# Edits to a minibinder against a bacterial Dabb family protein

Target, a bacterial Dabb family protein: MNRRSFFPALAGLLGAAGAVSTVRAQAPAAAGAGPIVLYCDLAVDPAREQEMLQAFRTVFKPTAQRHKGYIDLKMLKLRTVLQGGPKPPPGVNYRFQLTYENEDLRQNWVKSDDHQRVWPLIENTVLNKDYIVLLTDSV

Starting binder: DEEEKKELLELYEFFLGVFDRNIKEDEKEIEKYKNDEKKYKIYMNRKEIMKEFKKEAEKAIEELKSQ

Computed backbone of the complex, before any changes:
Amino acid sequence: MNRRSFFPALAGLLGAAGAVSTVRAQAPAAAGAGPIVLYCDLAVDPAREQEMLQAFRTVFKPTAQRHKGYIDLKMLKLRTVLQGGPKPPPGVNYRFQLTYENEDLRQNWVKSDDHQRVWPLIENTVLNKDYIVLLTDSV
Amino acid sequence: DEEEKKELLELYEFFLGVFDRNIKEDEKEIEKYKNDEKKYKIYMNRKEIMKEFKKEAEKAIEELKSQ
């Protein structure tokens, strides 16, 4: 397939007021080998925050949603640090949270032409490209 | 209909600005890593991707304005 069609995903958000909010109520995955969750803790340049948010909402997330194994994707803005040390690296203001059926399917997404083409739209807004990436299991 | 077309045009025009900024950023990384073949190729590829996105957005804008 010709990979030059990534931009039509942007058009798929045409005039969409109303969005779907019931995604939050999805049933948990079956017990046992529960889904995985990947976290990226990002220090998005404050001057490029709106650029990141538009790319995430209108390009990256719609693209990811079409891939096999996708369950959920959230971009979480850090409100405050309530407790802890070690602290997040300086400037971290967002957590990219991706939920996937399993790691094999997530690796297929990461290696895909789609991901290689759209992830730079997010990553280029980040001040330090050595951000923390955590892979976790739901227990 | 006409309001939706206007919003879509604004979104595409917003992204034209994004692509131009990313191309300039990639050009800086290309120069920075001109002696690091692996990173040089990475940023050359990213620049090419942004140029493809820009072309696609320009085409979409032209099509929308012709409706």
């Amino acid at each position: 397939m010709n990979r030059r069609s990534f931009f039509p995903a942007l058009a798929g958000l045409l005039g969409a007021a109303g969005a779907v909010s019931t995604v939050r109520a999805q049933a948990p995955a079956a017990a046992g080998a529960g889904p995985i969750v990947l976290y990226c803790d990002l220090a998005v340049d404050p001057a490029r925050e709106q650029e990141m948010l538009q790319a995430f909402r209108t390009v990256f997330k719609p693209t990811a949603q079409r891939h096999k194994g996708y369950i959920d994707l959230k971009m979480l803005k850090l409100r405050t640090v309530l407790q802890g040390g070690p602290k997040p690296p300086p400037g971290v203001n967002y957590r990219f949270q991706l939920t996937y059926e399993n790691e094999d399917l997530r690796q297929n997404w990461v290696k895909s032409d789609d991901h290689q083409r759209v992830w730079p739209l997010i990553e280029n807004t980040v001040l330090n490209k050595d951000y923390i990436v955590l892979l976790t299991d739901s227990v | 209909d006409e309001e939706e077309k206007k919003e879509l045009l604004e979104l595409y025009e917003f992204f034209l600005g994004v692509f131009d900024r990313n191309i300039k950023e990639d050009e800086k990384e290309i120069e920075k890593y001109k002696n690091d073949e692996k990173k040089y190729k990475i940023y050359m590829n990213r620049k090419e991707i942004m140029k493809e996105f820009k072309k696609e957005a320009e085409k979409a804008i032209e099509e929308l304005k012709s409706q």

All structures and effects on binding described here are computed predictions, and none has been measured.

## 1. Phe14Ile

Phe14Ile replaces a ring on the binder's first helix that rests against target Glu51 and Gln54. The mutant is expected to bind more weakly than the baseline (the best design so far, here the starting binder) and is dropped. No reliable bound arrangement emerges. The shorter, branched isoleucine may cover these side chains less well than a flat ring.

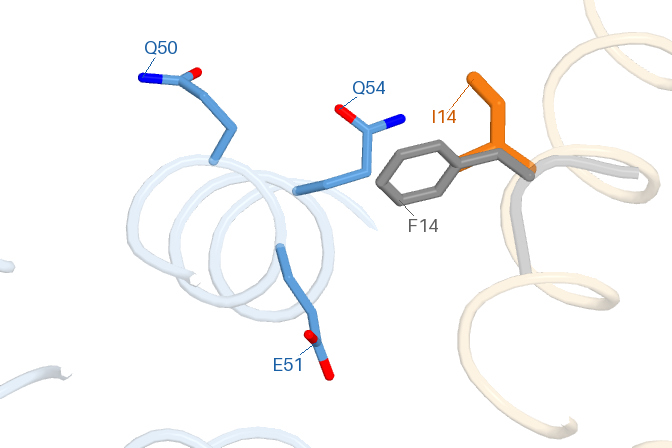
Phe14Ile near target Gln50, Glu51 and Gln54, with the old side chain gray, the new one orange and target residues blue. The close-ups each come from a single predicted structure, whose polar contacts are dashed; the text follows the consensus of the predictions, so the two can differ.

## 2. Leu8Arg/Phe19Leu

In the first helix, binder Leu8 has no consistent target contact, while Phe19 lies against target Phe7 and Leu121. The Leu8Arg/Phe19Leu mutant is predicted to bind far less tightly than the baseline and is discarded. Its placement on the target is uncertain. Reduced nonpolar packing at position 19 is a plausible cause, but the new charge at position 8 could also contribute.

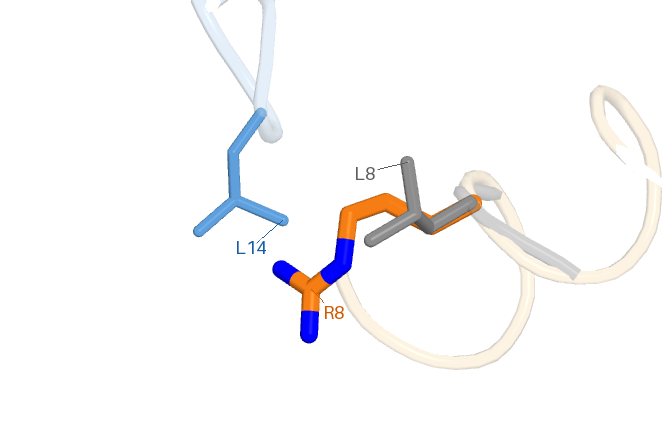
Leu8Arg near target Leu14, with the mutant overlaid on the earlier design's pose.

## 3. Asn45Lys/Phe53Leu

Asn45Lys/Phe53Leu alters the binder's second helix, where Asn45 has no regular partner and Phe53 touches target Phe6, Arg117 and Leu121. Against the baseline, predicted binding is stronger, and both edits are carried forward.

Lys45 hydrogen-bonds to target Gln116, and Leu53 meets target Leu14. Binder Glu56 gains a salt bridge to target Arg117, while binder Arg21 and Asn22 settle against target Arg48 and Asn124, respectively. Binder Arg46 loses its hydrogen bond to that asparagine. The smaller leucine may let the helices seat better, although neither edit is tested alone.

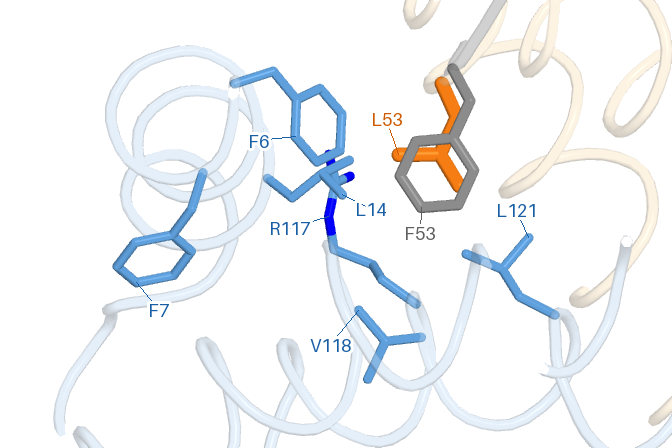
Phe53Leu among target Phe6, Phe7, Leu14, Arg117, Val118 and Leu121.

## 4. Leu8Ala/Asn22Tyr

In this baseline, binder Leu8 touches target Phe6, and binder Asn22 hydrogen-bonds to target Arg48 and rests against Asn124. Leu8Ala/Asn22Tyr can be called a gain for predicted binding, and it becomes the baseline.

Ala8 still reaches Phe6. Tyr22 stays against Asn124 but hydrogen-bonds to target Glu51, and binder Arg21 no longer lies against Arg48. Tyrosine may help by combining a broad packing surface with a far-reaching hydroxyl, though the gain belongs to the pair.

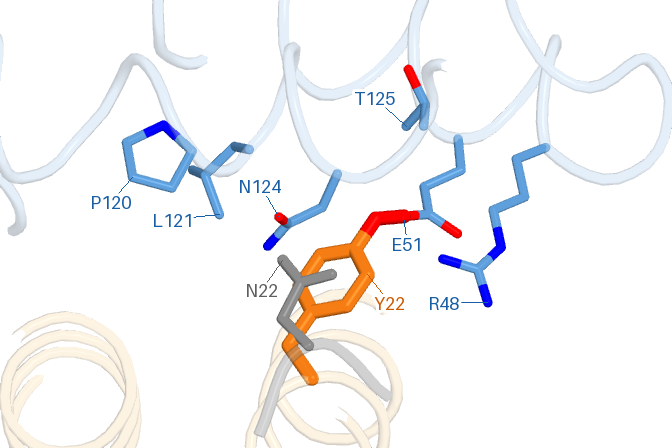
Asn22Tyr among target Arg48, Glu51, Pro120, Leu121, Asn124 and Thr125.

## 5. Phe15Ala

Phe15Ala removes a first-helix ring that sits against target Gln54, Ala55 and Val59. One would expect this mutant to bind far more weakly than the baseline, which is retained. The binder cannot be placed with confidence, probably because a methyl group leaves this largely nonpolar patch of target helix uncovered.

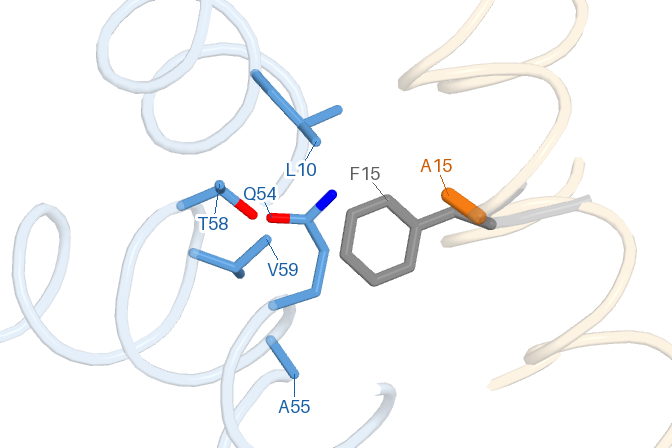
Phe15Ala overlaid on the earlier design's pose, near target Leu10, Gln54, Ala55, Thr58 and Val59.

## 6. Phe14Arg/Phe15Met

Phe14Arg/Phe15Met replaces neighboring binder rings that together cover target Glu51, Gln54, Ala55 and Val59. As modelled, the mutant binds much less tightly than the baseline and is set aside. No dependable complex results. Arginine could in principle pair with Glu51, and methionine remains nonpolar, but these flexible chains apparently cannot together replace the aromatic surface.

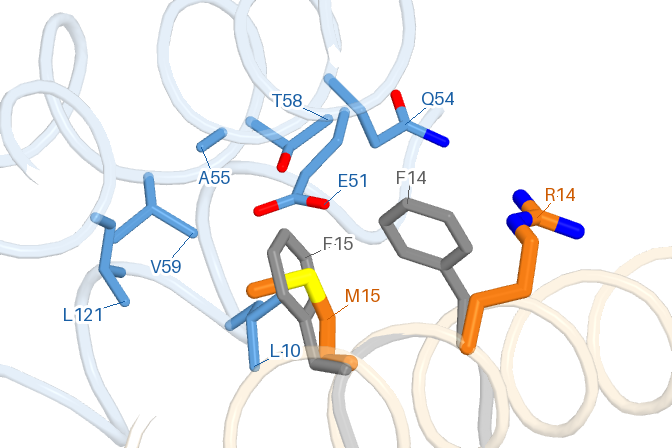
Phe14Arg/Phe15Met overlaid on the earlier design's pose, near target Glu51, Gln54, Ala55, Thr58 and Val59.

## 7. Tyr22Asn/Glu52Asp

Binder Tyr22 hydrogen-bonds to target Glu51 and touches Asn124, while Glu52, on the binder's second helix, forms a salt bridge with target Arg117. Tyr22Asn/Glu52Asp and the baseline are roughly equivalent in predicted binding, and the baseline stands.

Asn22 regains its hydrogen bond to target Arg48 and still touches Asn124. The shorter Asp52 loses the salt bridge. That bridge may be dispensable and the two residues at position 22 comparable in this background, or the edits may offset each other.

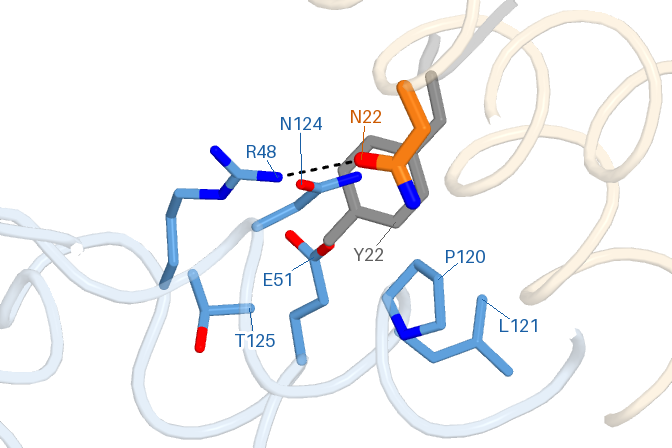
Tyr22Asn among target Arg48, Glu51, Pro120, Leu121, Asn124 and Thr125.

## 8. Arg46Asn

Arg46Asn shortens a second-helix side chain that lies on target Pro120 and forms a salt bridge with Glu123. This edit counts as an improvement in predicted binding and joins the baseline.

Asn46 trades those contacts for a hydrogen bond to target Asn124. Binder Tyr22 also becomes more engaged, hydrogen-bonding to target Arg48 and packing against both Arg48 and Glu51. The compact amide plausibly lets the tyrosine settle more fully, outweighing the lost salt bridge.

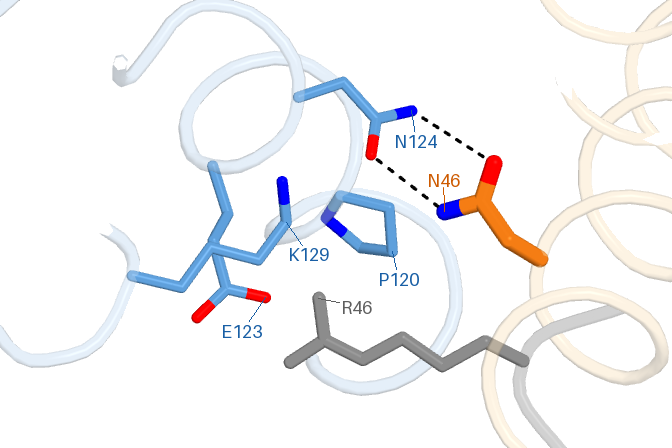
Arg46Asn near target Pro120, Glu123, Asn124 and Lys129.

## 9. Leu9Ile/Asp26Tyr

Leu9Ile/Asp26Tyr changes two first-helix residues with no lasting target contact. Compared with the baseline, the mutant is expected to bind more weakly, and it is not kept.

Ile9 remains unengaged, while Tyr26 hydrogen-bonds to target Asn124 and binder Lys45 regains its bond to target Gln116. Binder Tyr22 now touches target Leu121 but loses Arg48 and its hydrogen bond to the Asn124 backbone. The new ring may push Tyr22 out of a more favorable position.

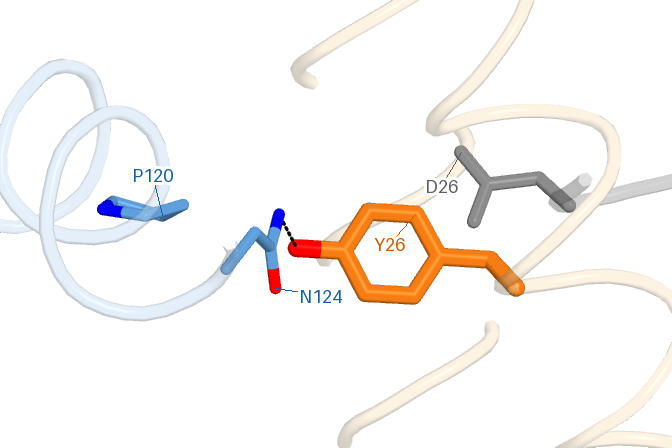
Asp26Tyr near target Pro120 and Asn124.

## 10. Tyr22Asn

Tyr22Asn, now made alone, removes a binder ring that packs against and hydrogen-bonds to target Arg48, Glu51 and Asn124, the last through its backbone. The mutant is computed to bind far less tightly than the baseline and is rejected.

Asn22 keeps only a hydrogen bond to Arg48. The contrast with mutant 7 suggests that tyrosine matters more once binder Asn46 is present, although that mutant also carried Glu52Asp.

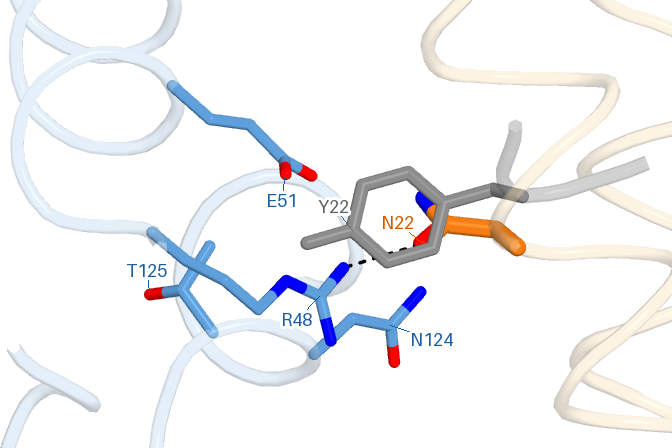
Tyr22Asn near target Arg48, Glu51, Asn124 and Thr125.

## 11. Lys5Arg/Leu53Phe

Binder Lys5 has no regular target partner, and Leu53 now rests on target Leu121. For Lys5Arg/Leu53Phe versus the baseline, predicted binding is far weaker, so neither edit is kept.

Arg5 stays out of contact, while Phe53 touches target Arg117 as well as Leu121. Added contact need not mean a better fit: the ring may be too bulky for the second helix to seat well, though an effect of Arg5 is not excluded.

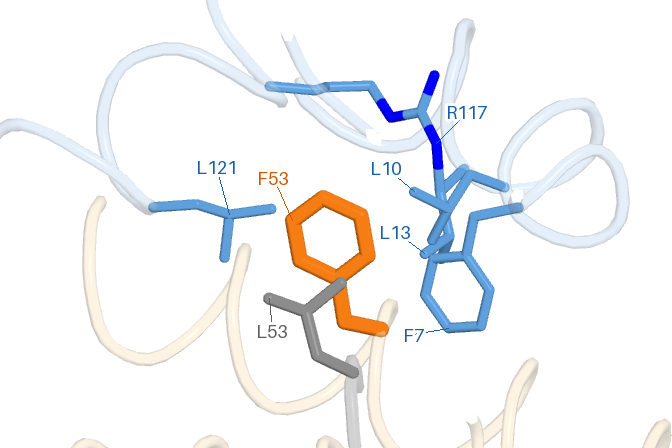
Leu53Phe among target Phe7, Leu10, Leu13, Arg117 and Leu121.

## 12. Asn46Ser/Leu53Phe

Binder Asn46 hydrogen-bonds to target Asn124, and binder Leu53 contacts target Leu121. Asn46Ser/Leu53Phe amounts to a large loss in predicted binding, leaving the baseline unchanged. Its bound arrangement is too uncertain to assign contacts. Serine may be too short to reach Asn124, and the result adds to the suspicion that phenylalanine fits position 53 poorly.

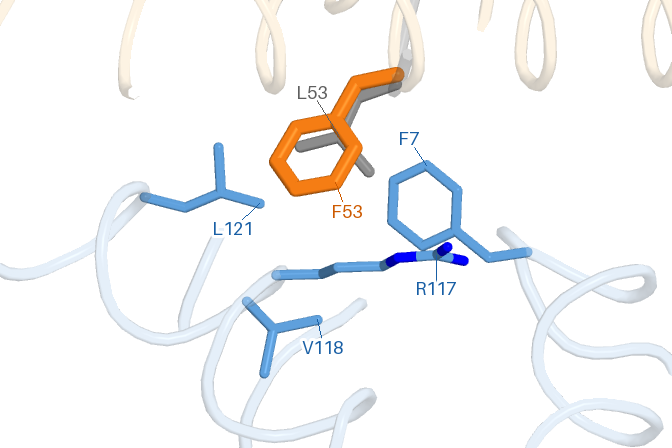
Leu53Phe overlaid on the earlier design's pose, near target Phe7, Arg117, Val118 and Leu121.

## 13. Arg21Tyr

Arg21Tyr replaces a first-helix arginine that forms a salt bridge with target Glu51 but lies near the like-charged target Arg48. One would expect far weaker binding than with the baseline, and the edit is dropped. No trustworthy placement is found. Losing the bridge may cost more than relieving the repulsion gains, or the ring may not fit.

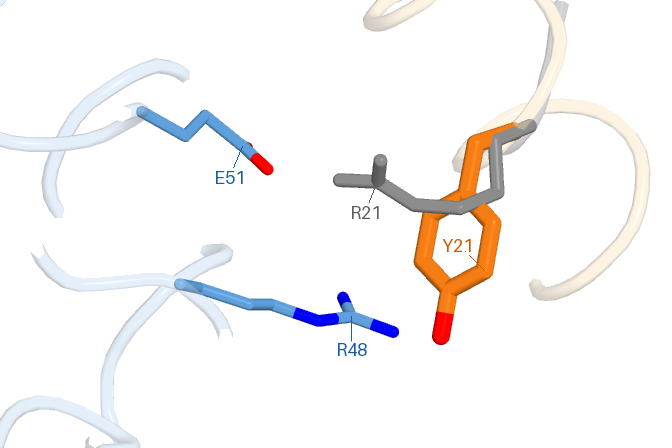
Arg21Tyr overlaid on the earlier design's pose, near target Arg48 and Glu51.

## 14. Asp26Tyr

Asp26Tyr alone replaces a binder aspartate with no consistent target contact. This mutant is predicted to bind much less tightly than the baseline and is discarded.

Tyr26 again hydrogen-bonds to target Asn124, and binder Tyr22 again exchanges target Arg48 and the Asn124 backbone for Leu121. This ties the rearrangement to Asp26Tyr and suggests that the new bond cannot repay it. The contacts do not explain the milder loss when Leu9Ile is present.

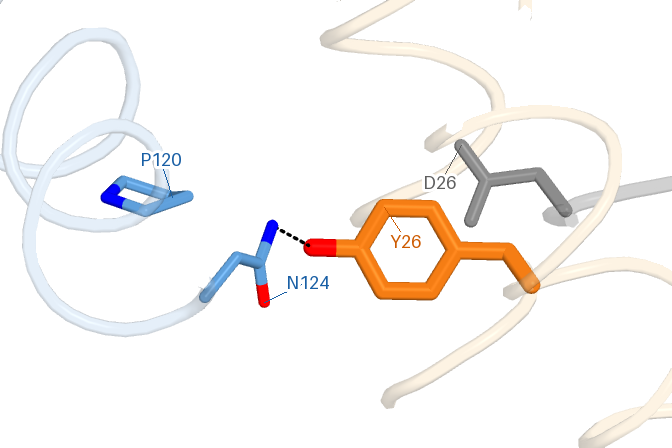
Asp26Tyr beside target Pro120 and Asn124.

## 15. Asp26Tyr/Asn46Arg

Asp26Tyr/Asn46Arg changes the binder's unengaged Asp26 along with Asn46, which hydrogen-bonds to target Asn124. Relative to the baseline, modelled binding is far weaker, and the mutant is set aside.

Arg46 recovers its salt bridge to target Glu123, and Tyr26 bonds to Asn124, but binder Tyr22 changes contacts as in mutant 14. The restored bridge apparently does not compensate for disturbing that tyrosine.

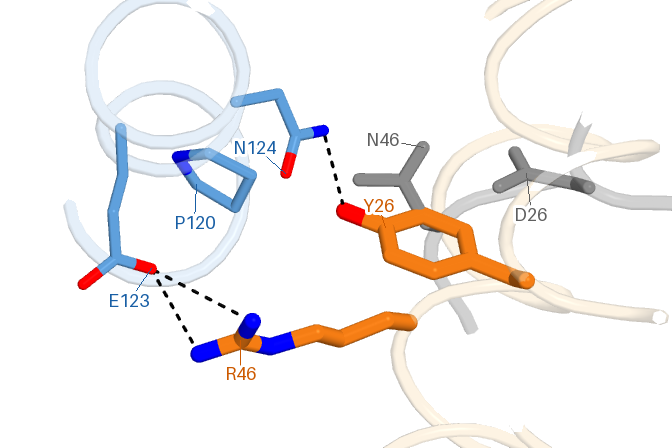
Asp26Tyr/Asn46Arg near target Pro120, Glu123 and Asn124.

## 16. Lys6Gln

Lys6Gln removes a first-helix charge that has no regular target partner. The edit can be called neutral for predicted binding and is not adopted. Gln6 is likewise unengaged. The salt bridge from binder Glu52 to target Arg117 disappears, suggesting, as in mutant 7, that it contributes little.

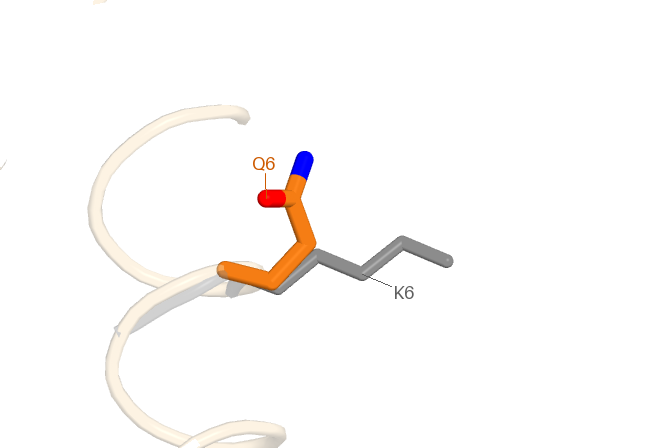
Lys6Gln, with the old binder overlaid on the new pose and no target residue close enough to draw.

## 17. Glu13Lys

Glu13Lys reverses a first-helix charge with no lasting target contact. The mutant is expected to bind about as tightly as the baseline, which stays in place. Lys13 finds no partner either, so the position probably tolerates both charges because it lies outside the interface.

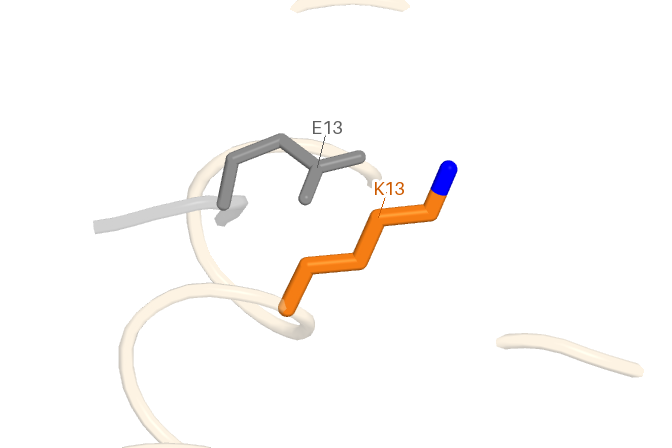
Glu13Lys, with no target residue near enough to be shown.

## 18. Glu37Pro/Asn46Arg

In the binder's second helix, Glu37 has no consistent target contact and Asn46 hydrogen-bonds to target Asn124. The Glu37Pro/Asn46Arg mutant is computed to bind less tightly than the baseline and is not kept.

Pro37 remains unengaged. Arg46 contacts target Pro120, Glu123 and Asn124, yet binder Tyr22 loses target Arg48 and the Asn124 backbone. This largely mirrors mutant 8, suggesting that arginine makes its contacts at the tyrosine's expense, although proline could also disturb the helix.

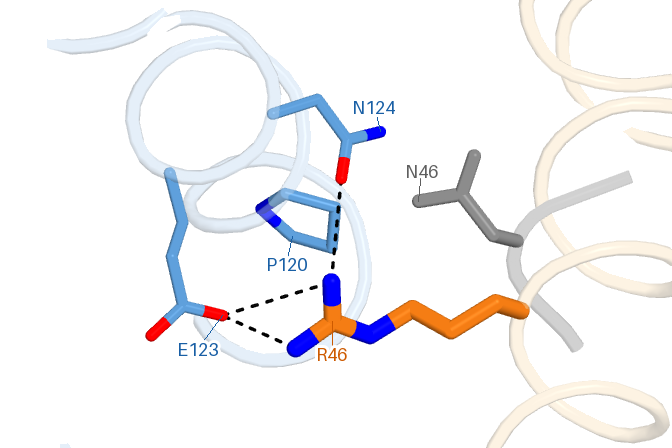
Asn46Arg near target Pro120, Glu123 and Asn124.

## Final design

The best design is mutant 8, which carries Leu8Ala/Asn22Tyr/Asn45Lys/Arg46Asn/Phe53Leu. Its interface is modelled with confidence, and its predicted binding is far stronger than that of the starting binder.

Final binder: DEEEKKEALELYEFFLGVFDRYIKEDEKEIEKYKNDEKKYKIYMKNKEIMKELKKEAEKAIEELKSQ

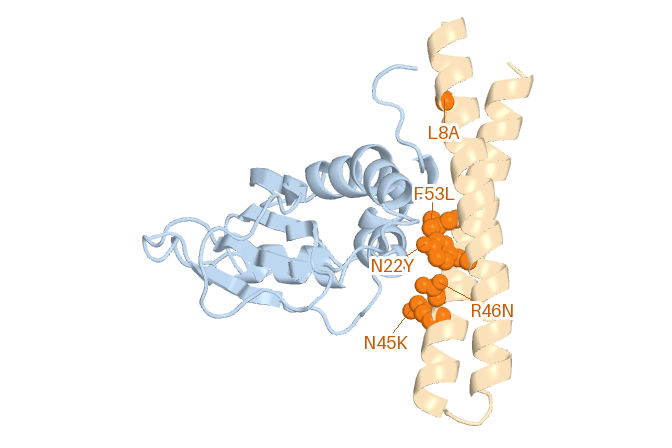
The final complex, with the target pale blue, the binder pale orange and side chains that differ from the start as orange spheres.

## What the target favors

On the binder's first helix, the predictions favor aromatic rings at positions 14 and 15, flanked by Leu11 and Val18, over the target helix spanning Glu51 to Val59. Binder Phe19, against target Phe7 and Leu121, probably matters too, although it is changed only in a pair. Position 21 favors arginine opposite target Glu51, and position 22 a tyrosine linking target Arg48, Glu51 and Asn124.

On the second helix, the predictions favor a compact asparagine at position 46 and, on evidence from paired edits, leucine over phenylalanine at 53. Binder Ile49 and Met50 cover target Arg117, Pro120 and Leu121, while binder Glu25 and Glu56 pair with target Arg48 and Arg117, though these positions are not varied. The charges at binder positions 6, 13 and probably 52 matter little.

The predictions disfavor shrinking the first-helix rings or replacing Arg21 with tyrosine. They also disfavor tyrosine at 26 and arginine at 46, bulky residues whose own polar contacts appear to cost binder Tyr22 its hold on target Arg48.